Antibody variants against a Deinococcus 4a-hydroxytetrahydrobiopterin dehydratase

How does an antibody grip a surface where tryptophan rings lie among charged side chains and exposed backbone? It has to cover the rings while giving a partner to each polar group it takes out of water. That is the problem posed by this site on 4a-hydroxytetrahydrobiopterin dehydratase from Deinococcus. All structures and outcomes here are computed, and none comes from an assay.

Target: MTYDPRMGYDPDRKLSDGDVQARKPAGWWGDDGRLWREVTFDSYQAGVDFAVRVAALAEEQNHHPDIFIFYRRVRLNYFTHDAGGVTERDIQGAGAVNGLLGE

Starting antibody Fv: VH: QVQLVQSGAEVKKPGSSVKVSCKASGYTFTDDFINWVRQAPGQGLEYLGIISPLYGPANYNEKFKGRVTITADKSTSTAYMELSSLRSEDTAVYYCARNRITARPAGFGLPVWGQGTMVTVSS VL: DVVMTQSPLSLPVTLGQPASISCRSSQSLKYGTGPSQLYWFQQRPGQSPRRLIYQASKRDSGVPDRFSGSGSGTDFTLKISRVEAEDVGVYYCMQGLYFLYTFGQGTKLEIK

This is the structural model for those sequences.
């Protein structure tokens, strides 16, 4: 069991690797240091449009991934700088991105 | 038409290893994730792990970590699953299945499966 | 780990009659208001699994419209409106929310 012993949920605390592996969303790679995913698109513009939607989501959540736009391919990285790794906010952010993809 | 074609059935002794191949064919290439799932005779489906052939590394079901190795050869569009230290309970049909790396929702959740490879572990 | 529980495990059905298979997950299969990541597969005797339904309710291309999926969150149902002889096999639900995909135990559909 790798939960926060304060009995309250702290979304800003770094998760153990065991927790990350058990809870990382489908299609995402990584460990307790970083979650990442790449997505390919039928056109360059589709990738840019997706990146814009991810940015809007990040603003709503006040938690932001790194977004890399390549030719017909977008890469996303989630981690929490102040926590030194992956937190619940990164898990939820990555999962919400899957929601934008219709996953 | 997208197809996943697996290597043929194998009979192995306990303590040995098996390496099953999964070749993707029949389409203009797009990046795939290749998943491995097994099914013991008369039993349900059990997930082993996944690889991105272009980006690796593989992700493994913790239950099999240390015994399973998933690899891919981009030049032949072929993924491999190797299971070591075989036991009789590893007797199963081993399937590869793919997700698409694309943004299309129908591409996730294992839409395409190989025909399966029977691995029998017996003395 | 997400536990997927199917009911019933054995389902004898008369030809032409409807069939209904329940699948329940130990936790929600969606992020926020996004689609539920629940998938249904059919495995005919001696064959590989074939996906029928993705995201709880969306039917794959080539799957007959007598198959339908419903449900959200934790409670899901696969229905066959009129069972045909070719529908004999085992049906599995699968959660696709987390990397570690997990399957229900399977429901064996037989013609009685």
């Amino acid at each position: 069991m790798t939960y926060d012993p304060r009995m309250g949920y702290d979304p800003d605390r770094k998760l153990s690797d065991g927790d990350v592996q058990a809870r990382k969303p489908a299609g995402w790679w990584g460990d307790d240091g970083r979650l990442w995913r790449e997505v390919t698109f039928d056109s360059y513009q589709a990738g840019v449009d997706f990146a814009v939607r991810v940015a809007a989501l990040a603003e709503e959540q006040n938690h932001h991934p790194d977004i890399f736009i390549f030719y017909r391919r977008v890469r996303l990285n989630y981690f929490t700088h102040d926590a030194g790794g992956v937190t619940e906010r990164d898990i939820q952010g990555a999962g919400a991105v899957n929601g934008l993809l219709g996953e | 038409q997208v197809q996943l074609v697996q290597s043929g059935a194998e009979v192995k002794k306990p303590g040995s290893s098996v390496k099953v191949s999964c070749k993707a064919s029949g389409y203009t290439f797009t990046d795939d994730f290749i998943n491995w799932v097994r099914q013991a005779p008369g039993q349900g489906l059990e997930y082993l792990g996944i690889i991105s052939p272009l980006y690796g590394p593989a992700n493994y079901n913790e239950k099999f970590k240390g015994r399973v190795t998933i690899t891919a050869d981009k030049s032949t569009s072929t993924a491999y699953m190797e299971l070591s230290s075989l036991r009789s309970e590893d007797t199963a049909v081993y399937y590869c299945a793919r997700n698409r790396i694309t943004a299309r929702p129908a591409g996730f959740g294992l839409p395409v499966w190989g025909q399966g490879t029977m691995v029998t572990v017996s003395s | 780990d997400v536990v997927m529980t199917q009911s019933p495990l054995s389902l004898p059905v008369t030809l032409g009659q409807p069939a209904s298979i329940s699948c329940r997950s130990s936790q929600s299969l969606k992020y926020g208001t996004g689609p539920s990541q629940l998938y249904w597969f059919q495995q005919r005797p001696g064959q590989s699994p074939r996906r029928l339904i993705y995201q709880a309710s969306k039917r794959d291309s080539g799957v007959p419209d007598r198959f339908s999926g419903s449900g959200s969150g934790t409670d899901f149902t696969l229905k066959i409106s009129r069972v045909e002889a070719e529908d004999v096999g085992v049906y599995y639900c699968m959660q696709g929310l987390y990397f570690l995909y997990t399957f229900g135990q399977g429901t064996k559909l037989e013609i009685k």

Binder residues are marked HC (heavy chain) or LC (light chain), and unmarked residues are the target's. Numbering is sequential along each chain. Each trial is built on, and compared with, the best design so far, called the incumbent.

1. HC Ser52, in CDR-H2, rests against the target's Trp29. Is HC Ser52→Tyr expected to enhance or reduce affinity? It is expected to reduce it greatly, and the starting design stays. No reliable complex is predicted, so the tyrosine's contacts are unknown. One inference is that the loops, as they stand in this design, do not accommodate the much larger side chain.

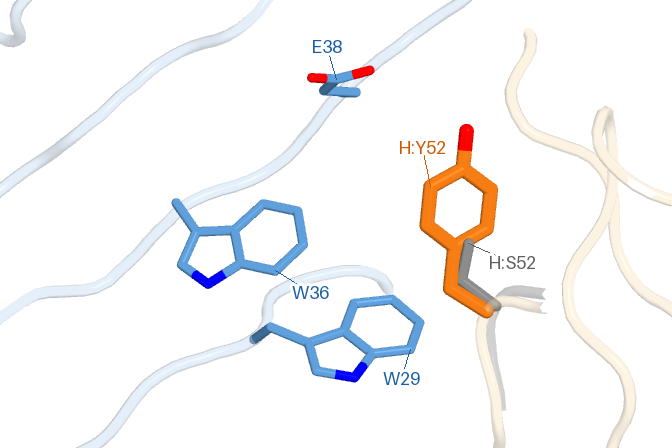
HC Ser52→Tyr is overlaid on the earlier pose near Trp29, Trp36 and Glu38, with the old side chain gray, the new one orange and target residues blue. Dashes in these pictures mark polar contacts in a single prediction; the discussion ignores those that don't recur across predictions.

2. HC Ala106, in CDR-H3, has no consistent contact with the target. Is predicted binding lost with HC Ala106→Gly? No, it improves, and this variant becomes the incumbent. The glycine grazes Gly102 and Glu103, while HC Pro105 stops touching Gly102 and LC Gln55 loses its hydrogen bond to that residue's backbone. The contacts alone do not explain the gain; removing the methyl group may let the loop turn more comfortably.

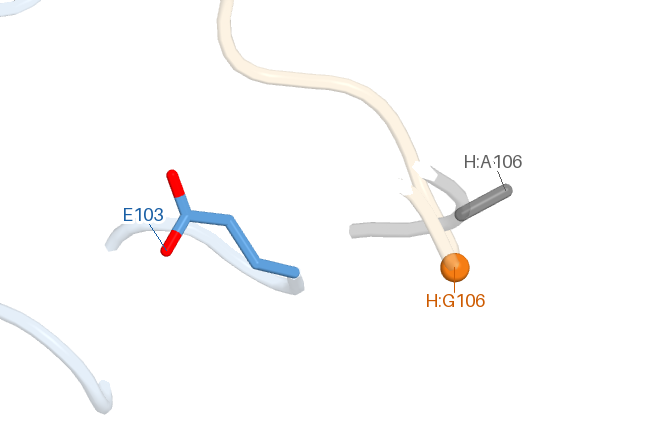
HC Ala106→Gly is shown with the target's Glu103.

3. HC Gly106 now brushes Gly102 and Glu103. Which is predicted to bind more tightly, the HC Gly106→Ser variant or the incumbent? The incumbent, by a wide margin, and the variant cannot be placed with confidence. Glycine outranks both alanine and serine here, which suggests that the position has little room or needs backbone angles that glycine reaches most easily.

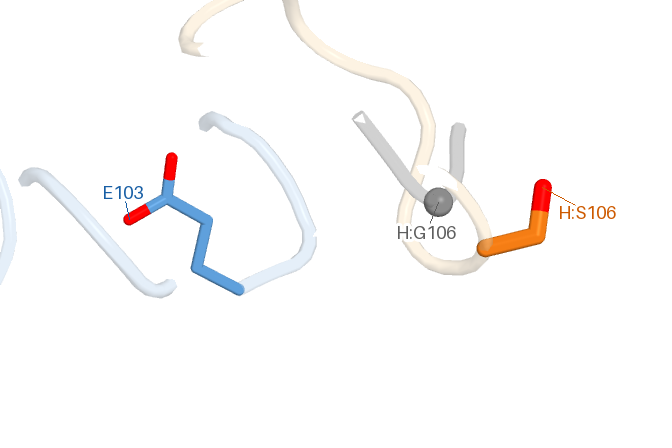
HC Gly106→Ser is shown with the target's Glu103.

4. LC Phe99, in CDR-L3, lies against Lys24, and their backbones share a hydrogen bond. What does LC Phe99→Tyr do to predicted binding strength? It lowers it sharply, so the incumbent stands. The variant has no dependable binding geometry. Since the only addition is a hydroxyl, the ring's tip may sit where a polar group finds no space or no partner.

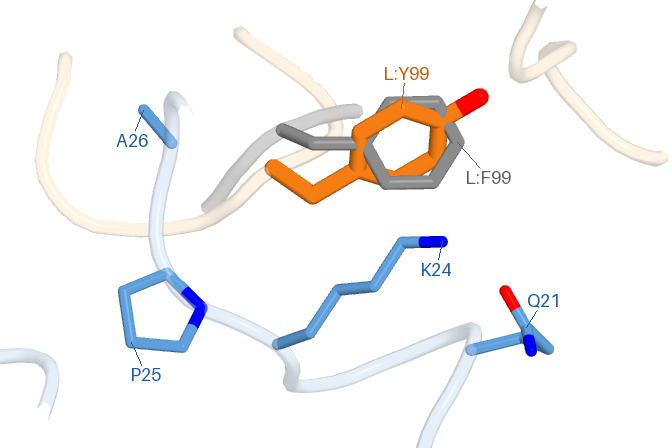
LC Phe99→Tyr is shown with the target's Gln21, Lys24, Pro25 and Ala26.

5. HC Thr102, in CDR-H3, both touches Thr40 and hydrogen-bonds to it. Is HC Thr102→Asn a predicted gain, loss or wash? A large loss, and the threonine is kept. The modelled complex is too uncertain to read. Asparagine can also form hydrogen bonds, but it reaches farther and lacks threonine's branch and methyl group, so polarity alone is probably not enough.

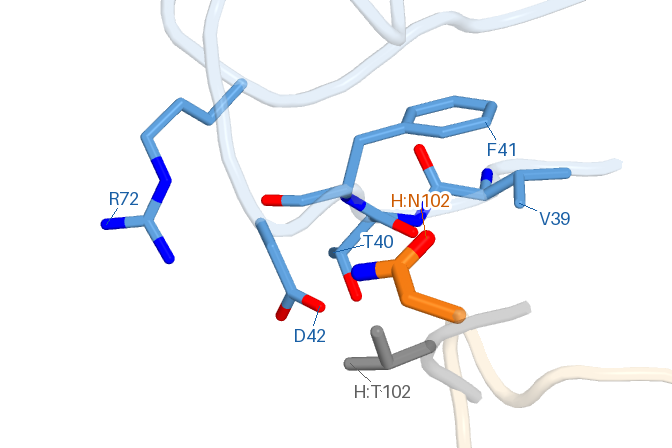
HC Thr102→Asn is overlaid on the earlier pose near the target's Val39, Thr40, Phe41 and Asp42.

6. HC Gly107, in CDR-H3, just reaches Glu103, and LC Leu97, in CDR-L3, bonds backbone to backbone with Ala26. Is HC Gly107→His + LC Leu97→Ser expected to enhance or reduce affinity? It is expected to reduce it severely, and neither replacement is kept. No clear binding mode emerges. Histidine might crowd its loop, or serine might remove support from the light-chain loop, but this trial cannot separate the two.

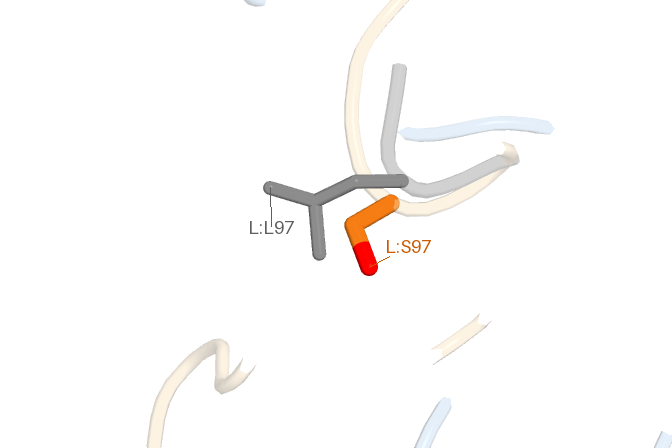
LC Leu97→Ser is overlaid on the earlier pose, with no target residue near enough to draw.

7. LC Tyr31, in CDR-L1, nestles against Pro25 and the helical residues Gln92 and Gly95. Is predicted binding lost with LC Tyr31→Phe? Yes, it declines steeply, and the tyrosine stays. The antibody's placement becomes uncertain although the ring is preserved. This points to a role for the hydroxyl, but the incumbent shows no hydrogen bond from it to the target, so the contacts leave that role unexplained.

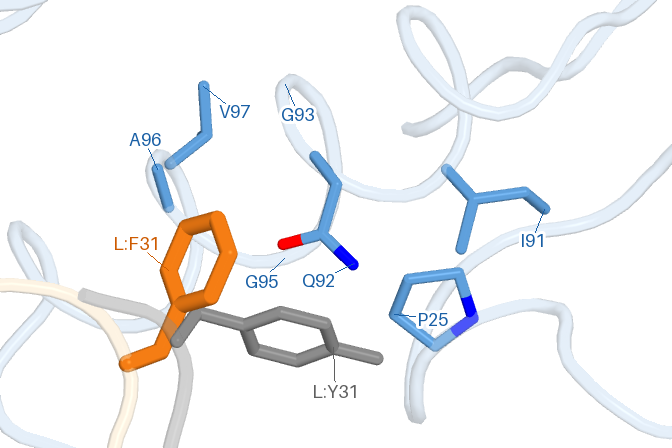
LC Tyr31→Phe is overlaid on the earlier pose near the target's Pro25, Gln92 and Gly95.

8. HC Tyr55, in CDR-H2, leans on Trp36 and Glu38 and hydrogen-bonds to the Glu38 backbone; LC Phe99 meets Lys24 through packing and a backbone bond. Which is predicted to bind more tightly, HC Tyr55→Arg + LC Phe99→Gln or the incumbent? The incumbent, by far. The variant yields no trustworthy complex. Arginine could in principle pair with Glu38, but trading aromatic rings for flexible polar chains probably costs packing at one or both positions.

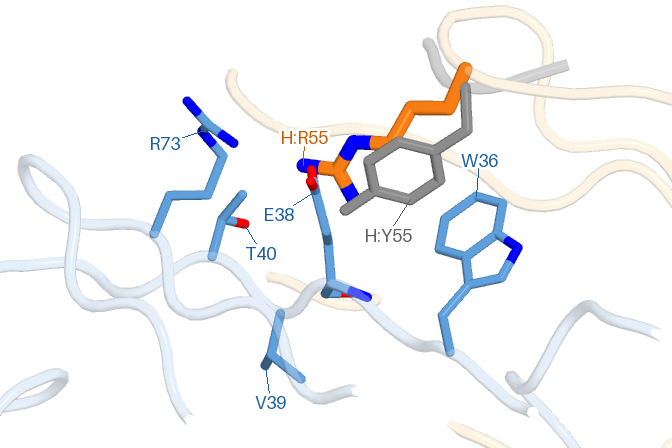
HC Tyr55→Arg is overlaid on the earlier pose near the target's Trp36, Glu38 and Arg73.

9. In CDR-H2, HC Ile51 skims Trp29 and HC Ser52 rests against it. What does HC Ile51→Phe + HC Ser52→Tyr do to predicted binding strength? It raises it, and both replacements enter the incumbent. HC Tyr52 lies against Trp29 and Trp36 and hydrogen-bonds to Glu38, matching the patch's mix of rings and charge, while HC Phe51 only skims Trp29. HC Ile50 gains contact with Trp29 and HC Ala103 with Phe41, though HC Pro57 loses its backbone hydrogen bond to Trp29. The same tyrosine fares badly in trial 1, so context evidently matters: HC Phe51, HC Gly106 or both may help it fit.

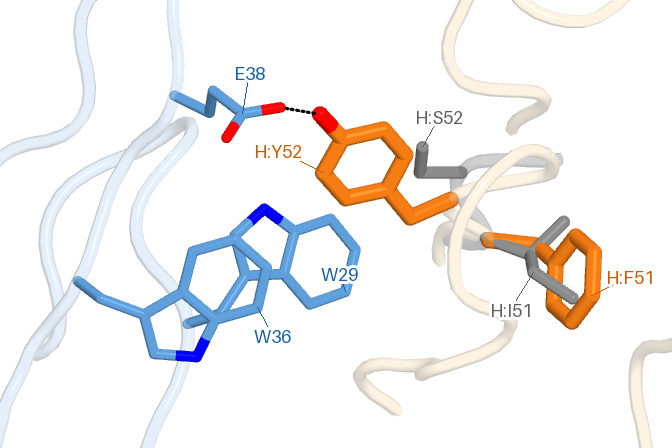
HC Ile51→Phe + HC Ser52→Tyr is shown with the target's Trp29, Trp36 and Glu38.

10. HC Phe33, in CDR-H1, presses against Trp29. Is HC Phe33→Tyr a predicted gain, loss or wash? A gain, and the replacement is carried forward. The tyrosine keeps the Trp29 contact and shows no new hydrogen bond to the target, so the contacts do not account for the improvement. Its hydroxyl may simply suit the polar rim of the patch.

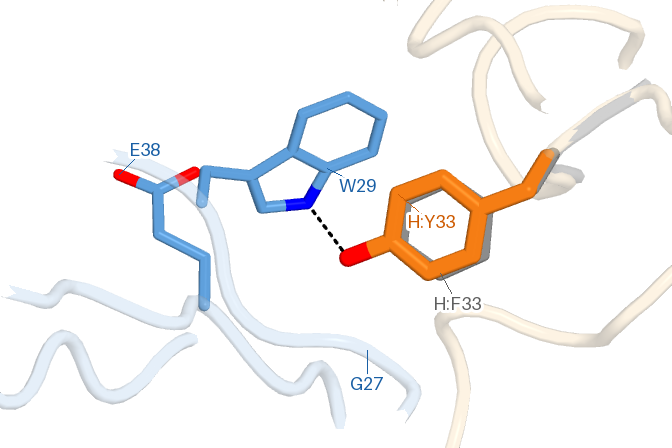
HC Phe33→Tyr is shown with the target's Gly27, Trp29 and Glu38.

11. HC Asn59, in CDR-H2, touches Trp29 and hydrogen-bonds to Lys24 and the Trp28 backbone. Is HC Asn59→Asp expected to enhance or reduce affinity? It is expected to reduce it greatly, leaving the incumbent unchanged. No firm pose is predicted, despite the prospect of a salt bridge to Lys24. Aspartate has nearly the same shape but cannot donate a hydrogen bond, so it may forfeit the link to Trp28 and bury a charge beside Trp29.

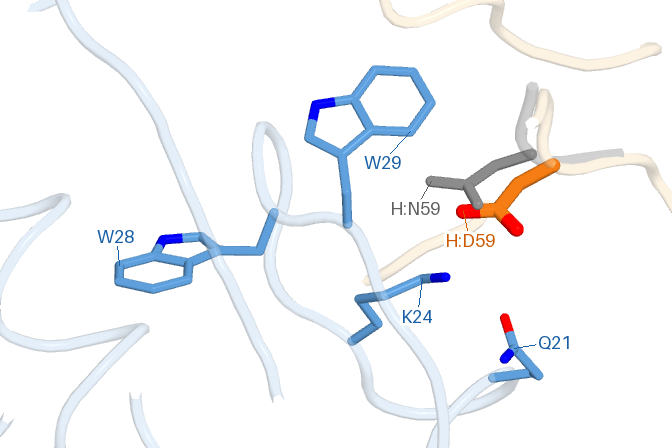
HC Asn59→Asp is overlaid on the earlier pose near the target's Gln21, Lys24, Trp28 and Trp29.

12. HC Gly107 still makes only glancing contact with Glu103. Is predicted binding lost with HC Gly107→His alone? Yes, it falls sharply, and the glycine remains. The complex is poorly defined, perhaps because the loop needs glycine's small size or flexibility. The histidine could therefore explain trial 6 by itself, although the background differs, and the effect of LC Leu97→Ser stays unknown.

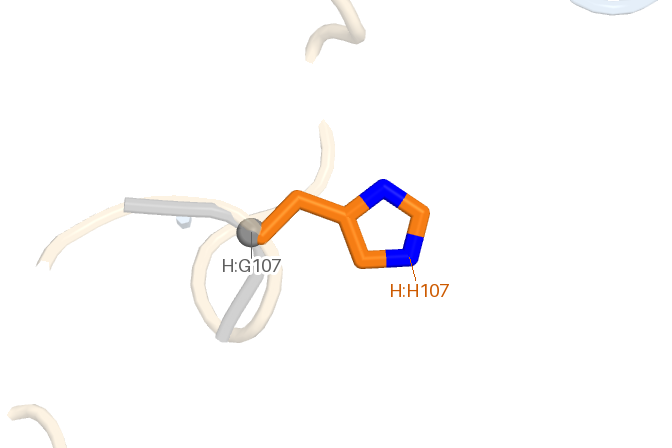
HC Gly107→His is overlaid on the earlier pose, with no target residue near enough to draw.

13. HC Tyr52 spans Trp29 and Trp36 and bonds to Glu38, while LC Pro35, in CDR-L1, grazes Gly99. Which is predicted to bind more tightly, HC Tyr52→Asn + LC Pro35→Gln or the incumbent? The incumbent, by a large margin. HC Asn52 touches only Trp29, and LC Gln35 has no lasting contact. HC Ile101 loses its backbone bond with Thr40 and LC Tyr31 leaves Pro25, although HC Pro57 regains its bond to Trp29 and HC Glu62 meets Gln21. Asparagine seems too short to bridge the patch, but removing the rigid proline may also contribute.

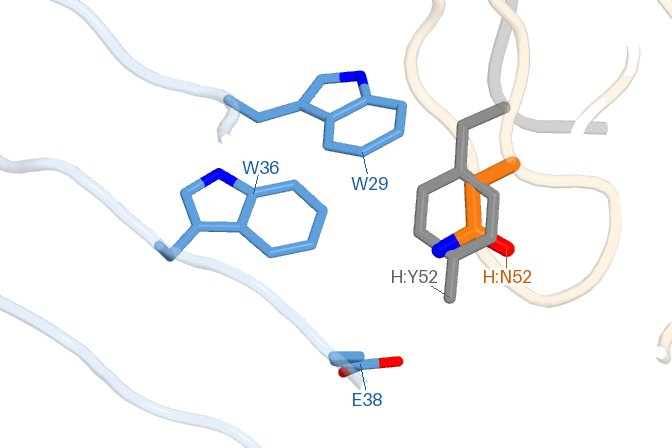
HC Tyr52→Asn is shown with the target's Trp29, Trp36 and Glu38.

14. HC Tyr55 now touches and hydrogen-bonds to Glu38, and HC Phe108, in CDR-H3, covers Ala26, Gly27 and Glu103. What does HC Tyr55→Lys + HC Phe108→Tyr do to predicted binding strength? It lowers it greatly, and both are dropped. There is no reliable structure to interpret. Lysine may be a poor substitute for a ring even beside a carboxylate, or the added hydroxyl may not fit; neither is tested alone.

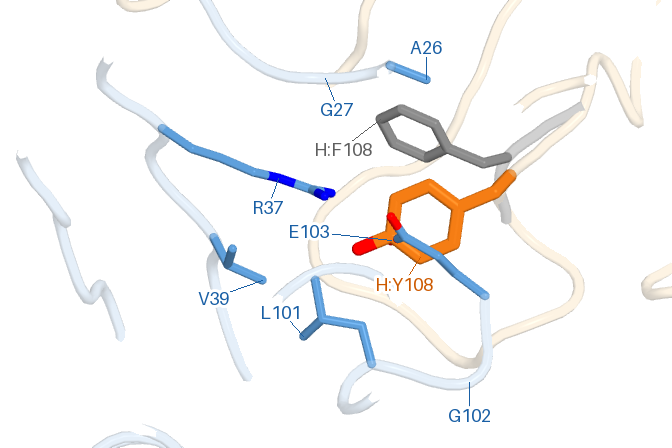
HC Phe108→Tyr is overlaid on the earlier pose near the target's Ala26, Gly27, Arg37 and Glu103.

15. HC Ala58, in CDR-H2, lies at the very edge of contact with Trp29. Is HC Ala58→Glu a predicted gain, loss or wash? A heavy loss, so the alanine stays. The variant finds no convincing pose, which so slight an original contact does not explain. A longer, charged side chain might disturb its neighbours HC Pro57 and HC Asn59, which both meet Trp29.

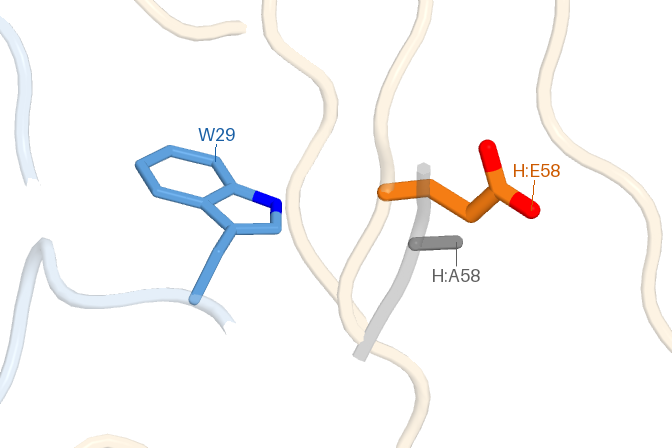
HC Ala58→Glu is shown with the target's Trp29.

The best design overall is the incumbent from trial 10, carrying HC Phe33→Tyr + HC Ile51→Phe + HC Ser52→Tyr + HC Ala106→Gly. It is predicted to bind far better than the start, with a confidently modelled interface.

Final design: VH: QVQLVQSGAEVKKPGSSVKVSCKASGYTFTDDYINWVRQAPGQGLEYLGIFYPLYGPANYNEKFKGRVTITADKSTSTAYMELSSLRSEDTAVYYCARNRITARPGGFGLPVWGQGTMVTVSS VL: DVVMTQSPLSLPVTLGQPASISCRSSQSLKYGTGPSQLYWFQQRPGQSPRRLIYQASKRDSGVPDRFSGSGSGTDFTLKISRVEAEDVGVYYCMQGLYFLYTFGQGTKLEIK

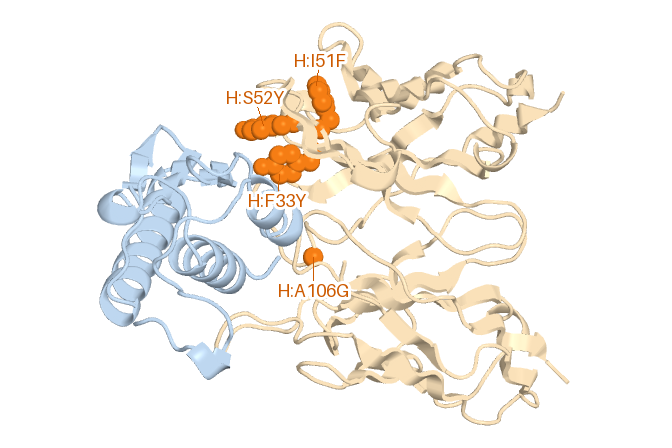
The final complex shows the target in pale blue, the binder in pale orange and the side chains that differ from the start as orange spheres.

What does this target want from a binder? The predictions favor aromatic cover for Trp29 and Trp36, with hydrogen-bond donors for Glu38. Tyrosines at HC 33, 52 and 55 provide this between them, helped by packing from HC Ile50 and HC Pro57, though HC Tyr52 ranks well only in designs that also have HC Phe51 and HC Gly106. Nearby, the neutral amide of HC Asn59 suits Lys24 and the Trp28 backbone.

In CDR-H3, the favored design pairs the backbone of HC 101 to 103 with Thr40, keeps threonine at HC 102 and sets HC Arg104 against Asp42 in a salt bridge that no trial tests. Glycines at HC 106 and 107 lead into the ring of HC Phe108. The light chain holds the loop from Arg23 to Ala26 through LC Tyr31, LC Tyr98, LC Phe99 and the backbone of LC Leu97.

The predictions disfavor larger residues at those glycines, acids at HC 58 or 59, and asparagine at HC 102. Positive charge at HC 55 also ranks poorly, though only paired replacements test it. Aromatic hydroxyls have to be judged position by position: tyrosine is favored over phenylalanine at HC 33 and LC 31, and phenylalanine over tyrosine at LC 99.